# Reading a minibinder's interface with a cupin domain

The starting design is a 70-residue minibinder that rests two helices on its target and lays a C-terminal tail across the target's strands. That target is an (S)-ureidoglycine aminohydrolase cupin domain-containing protein from Roseobacteraceae.

Target: MTAAAGQGAFCPQTDIPNPETPMSLLVPLDPSPDFAPKEATAAPERLLEGAPSFKTWELDTALAEAAKWGKIRTGIWEATAGKTISIKGETFEFCHILSGRCEISEDGGETHVFGAGDSFVMKPGFTGSRNTLETVKKIFVIAS

Starting binder: DLLEALERVLAEVEAQGDQVDADFIRYLIKKLRVADGESYEKVKALFRKFMEAREARGGRPAPPEDYPYQ

In silico complex, binder last:
């Protein structure tokens, strides 16, 4: 909520209004977040190869809860090497790869390799797999 | 039969509002409809793993944030 000053009472006093600060409508994304991630491993029923681990930094949970269209989630995600089944259901996902390398394979379709600087979309209904070849760090935007 | 079991579980998870598990069961049903002997056994093995994971959660829905990233 009150992320505006970042630091609490020790910050130099300013004359700007400081209510219990209305949430800013412009939210910068830090690709190297300084707060603790949520950690996870692959669900057993989705694990195909290896033992990947995942870290997720959610950018703004208040936005995720308030979106008129359902939930909009944004953040940073990191995965170590491994291969998993990927099922998007009714979820749309945009990804921008900051570092690493992975293969995204669509069932009945083609495999694409993505690395740093690449972006892609997985539309609702996507099924396939993601094979992380080198630890991937990505920006994600998910609508569900 | 396997298709019947999948359809029964799908109805159950849908009734619970369990979107992540429903999506996984729908995926398995789709795979089963085009399966041959080897792929049939793979679907069956994935279903068993799914049921074990669901039982380990006490039958509660899979957390959505854990699954969409895989």

On helix 2, the binder's F24 and Y27 share the target's I87, and its K31 forms a salt bridge with the target's D107. Helix 3 leans on the target's E45 and I85. In the tail, Y69 sits among the target's T56, R73, W77, F140 and I142.

Every structure and outcome here is an in silico prediction, not a measurement. Each mutant is built on the parent sequence, meaning the best design so far, and compared with it.

## Helix 2 and the tip of the tail

The binder's K30 grazes the target's T127. How is predicted binding affected by K30R?

Result: It isn't, really. Arginine brushes the target's G125 and T127, keeping a positive charge at the fringe of the interface.

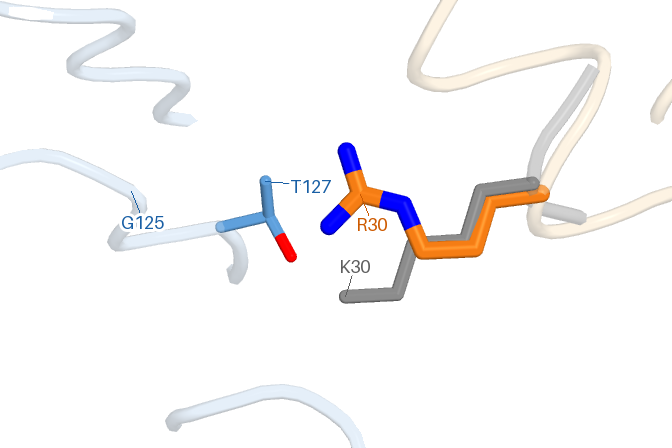
K30R near the target's G125 and T127, with the old side chain gray, the new one orange and target residues blue. Here and below, any dashes link polar atoms that lie close in one sampled model; the text counts only contacts that most of the models share.

The binder's V20 only just reaches the target's R46. Is V20A predicted to improve on the parent sequence?

Result: No, they are roughly equal. Alanine keeps that faint contact, and losing the binder's Q70 backbone hydrogen bond to the target's S86 makes little difference.

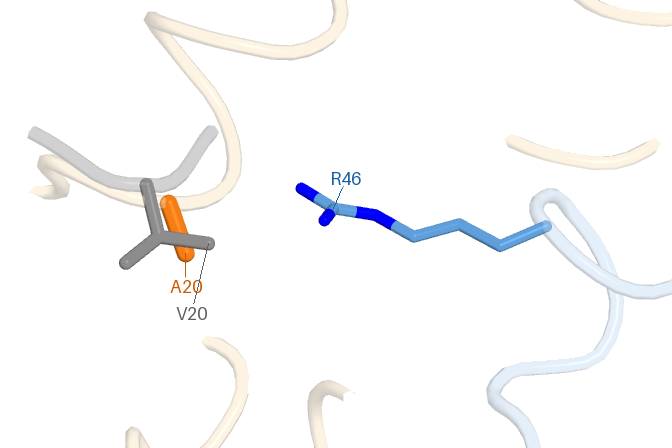
V20A beside the target's R46.

The binder's Y27 packs against the target's I85, I87 and T127, while its Q70 touches the target's F54 and hydrogen-bonds to A43 and S86. What does Y27D/Q70V do to predicted binding strength?

Result: It falls sharply, and the pose shifts. Aspartate loses the target's I85 and puts a negative charge near its D107, while valine merely skims the target's M122, R130 and K138. Either mutation could be responsible.

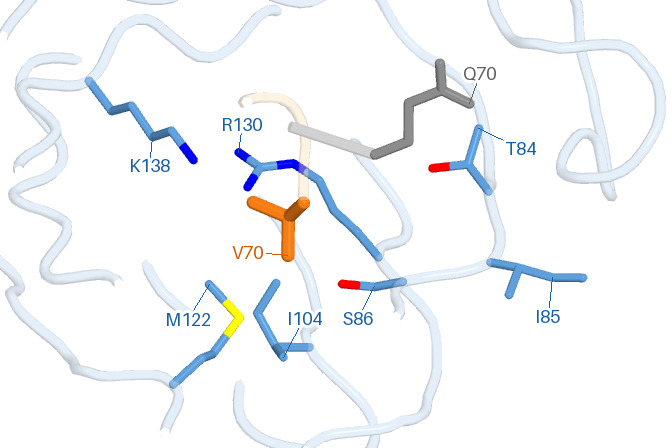
Q70V, from the Y27D/Q70V mutant, with target residues including S86, M122, R130 and K138.

The binder's D23 lightly touches the target's I87, G89 and E90. How does D23N affect predicted binding?

Result: Hardly at all. Asparagine still grazes the target's I87 and G89, so the negative charge seems dispensable.

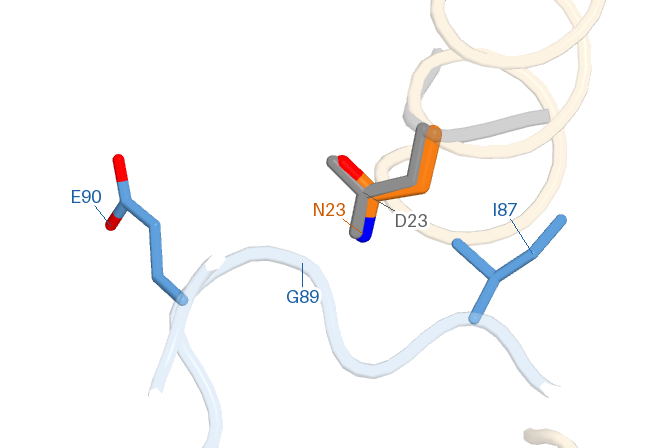
D23N with the target's I87, G89 and E90.

## The tail and the edge of helix 2

The binder's Y67 lies against the target's A43 and R46 and hydrogen-bonds to its E45. Is Y67W a predicted improvement?

Result: No, it is about level. Tryptophan keeps only the target's A43, and the binder's Y69 loses hydrogen bonds too. The contacts don't explain why this costs so little.

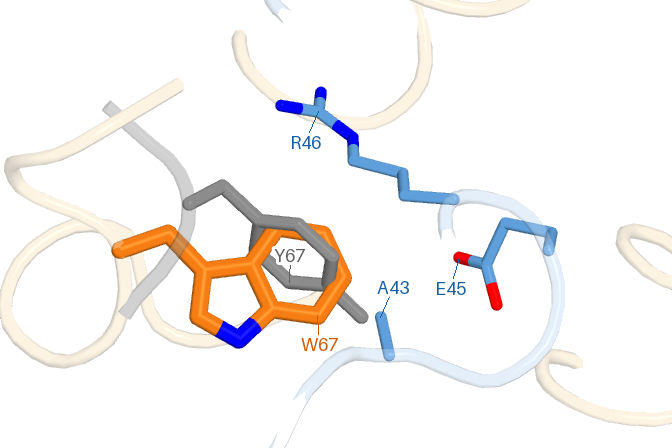
Y67W with the target's A43, E45 and R46.

The binder's E65 brushes the target's K38 and R73. What is the impact of E65S on modelled binding strength?

Result: It is essentially unaffected. Serine makes no lasting contact. The binder's Y67 loses its partners while its P68 settles on the target's W77, suggesting an adaptable tail.

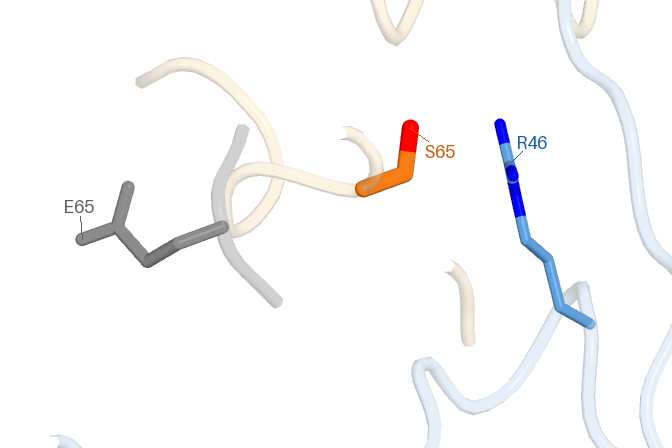
E65S near the target's R46, with the old binder laid onto the new pose.

The binder's D23 sits at the margin of the target's I87, G89 and E90. How is predicted binding affected by D23E?

Result: Very little. Glutamate packs against the target's G89 but approaches the like charge of its E90, and the two effects may cancel.

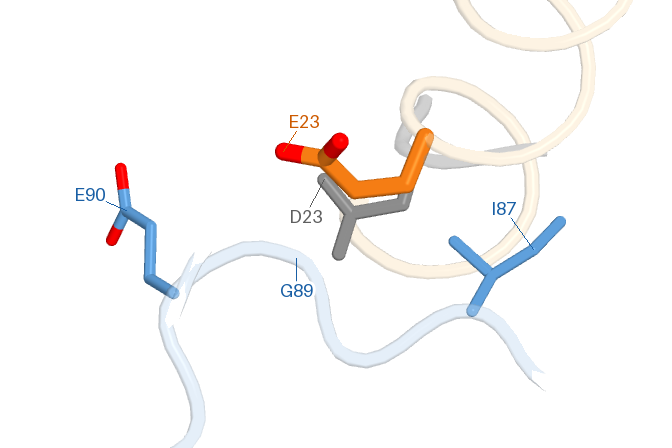
D23E with the target's I87, G89 and E90.

The binder's Q70 contacts the target's A43, F54 and S86. Is Q70E expected to beat the parent sequence?

Result: No, the two are comparable, although the pose shifts. Glutamate hydrogen-bonds to the target's S86 and K138 and forms a salt bridge with its K88, perhaps offsetting lost contacts.

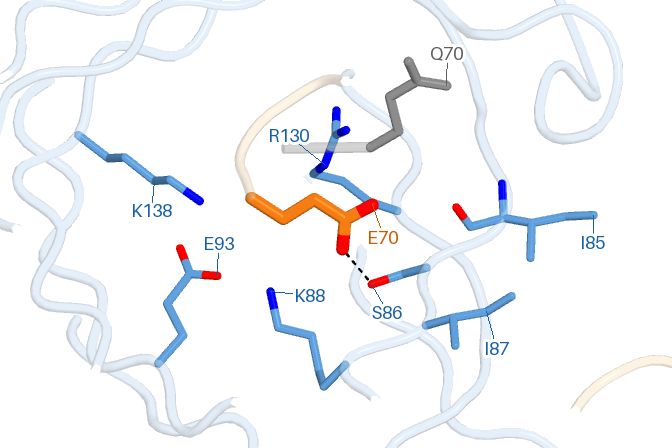
Q70E with target residues including S86, K88 and K138, the old binder laid onto the new pose.

The binder's P68 makes a backbone hydrogen bond to the target's K88. What does P68R do to predicted binding strength?

Result: It increases, and this mutant becomes the parent sequence. Arginine packs against the target's I142 and R73, displacing the binder's Y69 from the latter. The new packing, or a backbone freed from proline, may outweigh having two positive charges close together.

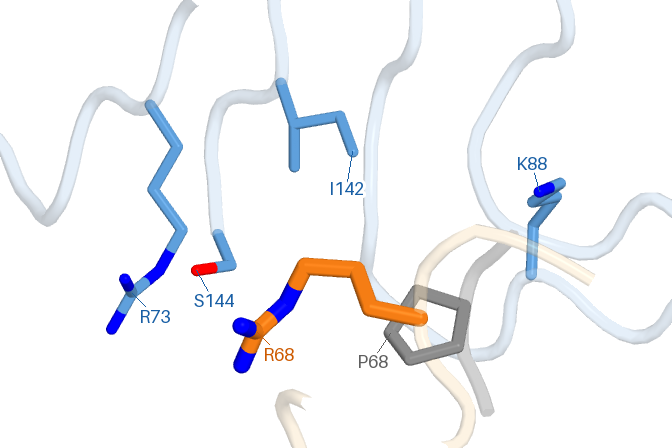
P68R with the target's R73, K88, I142 and S144.

## The loops and the target's strands

The binder's D36, in a loop, has no stable contact with the target. How does D36N affect predicted binding?

Result: It doesn't, appreciably. Asparagine also stays clear of the target.

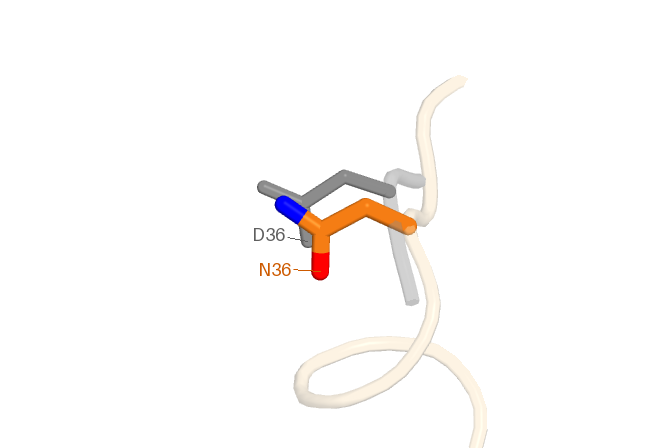
D36N, with no target residue close enough to draw.

The binder's Y69 now packs against the target's T56, W77, F140 and I142 and hydrogen-bonds to its E58. Is Y69V predicted to be an improvement?

Result: No, roughly equal. Valine keeps the target's W77, F140 and I142 and adds a backbone hydrogen bond to its K138. A smaller hydrophobic side chain apparently suffices.

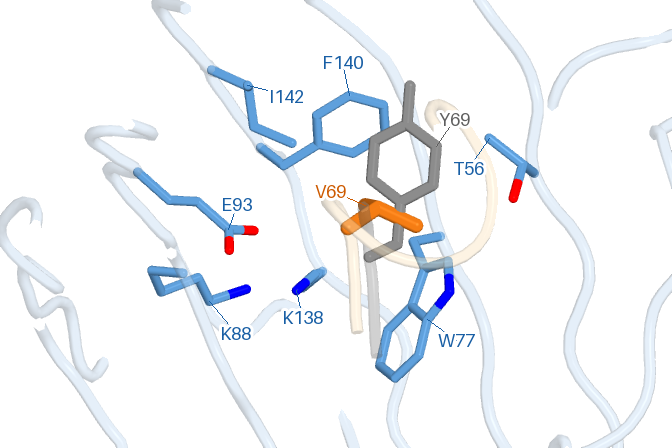
Y69V with target residues including W77, K138, F140 and I142.

The binder's R68 rests on the target's R73 and I142. What is the impact of R68D on computed binding strength?

Result: It holds steady, and arginine stays. Aspartate packs against the target's R73 and forms a salt bridge with it. Since opposite charges do equally well, the earlier gain probably comes from replacing proline or reaching R73.

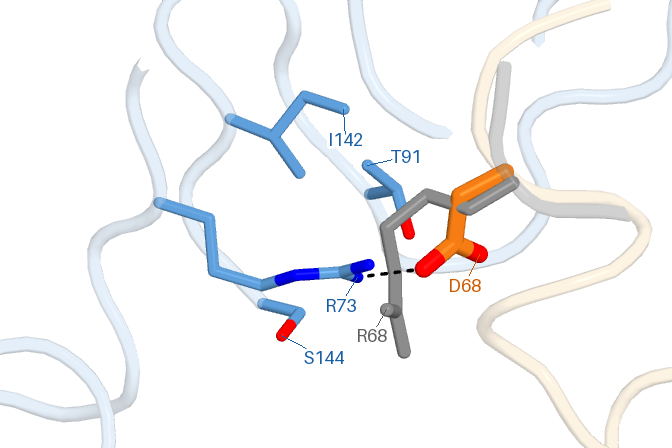
R68D with the target's R73, T91, I142 and S144.

## Helix 3 and its neighbors

The binder's L46 packs against the target's I85, and its Y69 covers the patch around the target's W77. How is predicted binding affected by L46M/Y69V?

Result: Not noticeably. Methionine only skims the target's E45 and I85, and valine sits as it did alone. Neither swap appears to matter much.

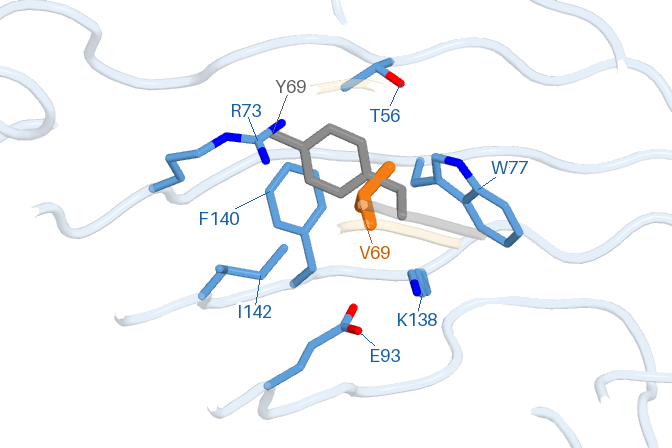
Y69V, from the L46M/Y69V mutant, with target residues including W77, F140 and I142.

The binder's D23 still grazes the target's I87, G89 and E90. Is D23S predicted to improve on the parent sequence?

Result: No, it is a step backward. Serine brushes the target's I87 and G89 much as asparagine did, so the contacts offer no clear explanation.

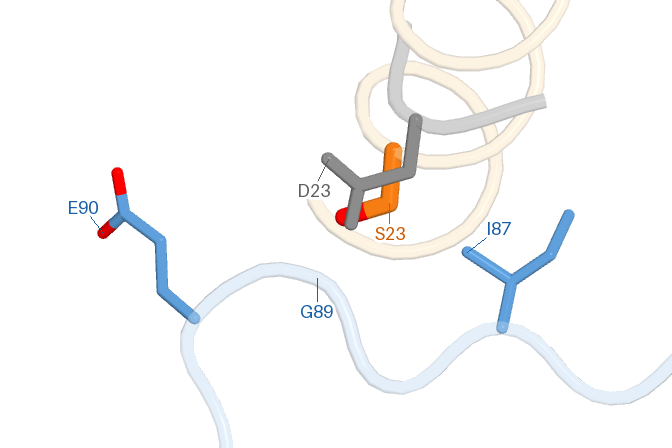
D23S with the target's I87, G89 and E90.

The binder's L46 leans on the target's I85. What does L46H do to predicted binding strength?

Result: It increases, and the mutation joins P68R in the parent sequence. Histidine hydrogen-bonds to the backbone of the target's E45, which leucine and methionine side chains cannot do. That anchor may help the tail, which gains contacts with the target's A42 and R46.

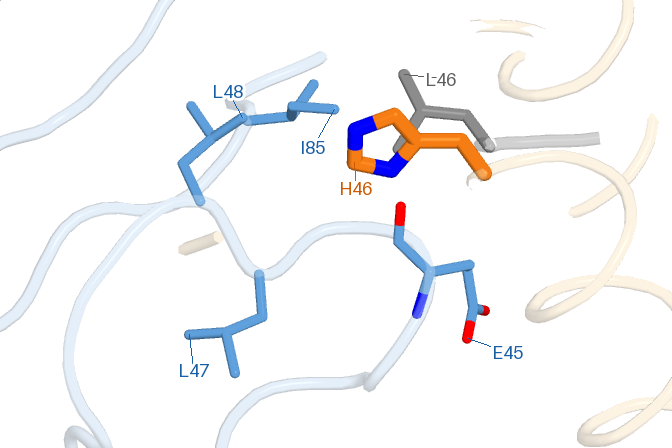
L46H with the target's E45, L47, L48 and I85.

The binder's D23 has only glancing contact around the target's G89. How does D23I affect predicted binding?

Result: Negatively, by a wide margin. Isoleucine packs against the target's I87 and G89, but the pose shifts and the binder's Y67 loses the target's A43 and E45. Across all the variants, this position seems to prefer an acid or amide.

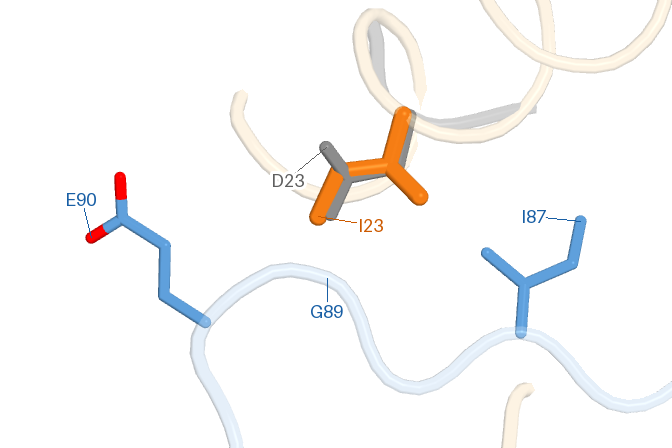
D23I with the target's I87, G89 and E90.

The binder's K49 packs against the target's P44 and E45, while its P63 has no steady partner. Is K49A/P63D a predicted improvement?

Result: Yes, and both mutations are kept. Alanine still touches the target's E45, aspartate makes no lasting contact, and the binder's Y69 hydrogen-bonds to the target's E58 and W77. Less bulk on helix 3 or a freer tail could help, but neither mutation is tested alone.

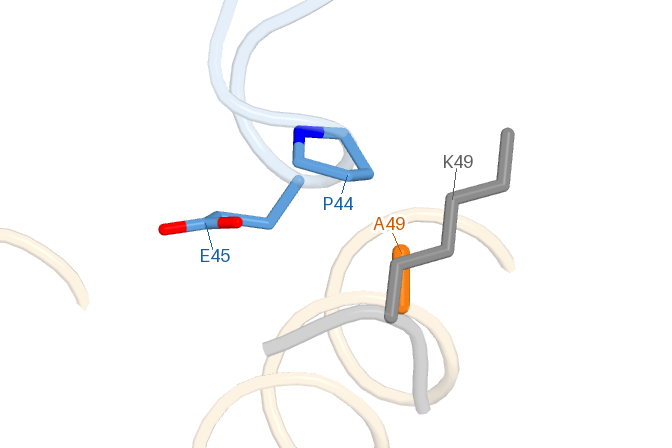
K49A, from the K49A/P63D mutant, with the target's P44 and E45.

## What this target wants

The best design carries L46H/K49A/P63D/P68R. It is predicted to bind far better than the start, with a confidently modelled interface.

Its sequence: DLLEALERVLAEVEAQGDQVDADFIRYLIKKLRVADGESYEKVKAHFRAFMEAREARGGRPADPEDYRYQ

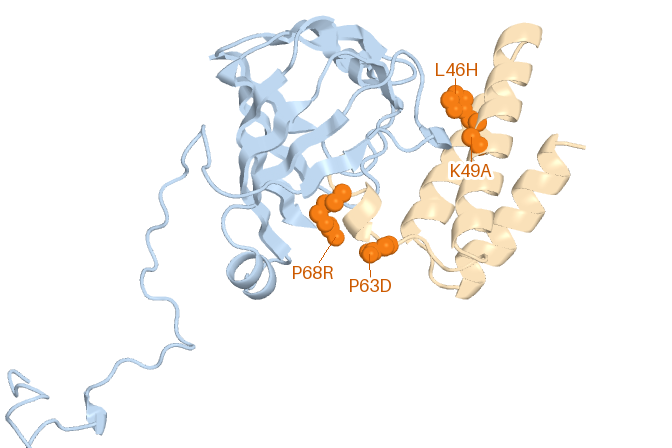
The whole final complex, with the target pale blue, the binder pale orange and side chains that differ from the start as orange spheres.

On helix 2, the predictions favor keeping the binder's aromatic F24 and Y27 against the target's I87, and its K31 opposite the target's D107, though none is varied alone. On helix 3, they favor histidine at binder position 46, bonded to the backbone of the target's E45, with the binder's A49 and F50 packed alongside.

The tail is more forgiving. The predictions favor a hydrophobic side chain at binder position 69, tyrosine or valine, over the target's F140 and I142. At 68, they prefer arginine or aspartate to proline beside the target's R73. An aromatic at 67 and glutamine or glutamate at 70 are both compatible, and aspartate at 63 is supported only together with A49.

The changes to avoid are Y27D/Q70V and serine or, especially, isoleucine at binder position 23, where the predictions favor aspartate, asparagine or glutamate.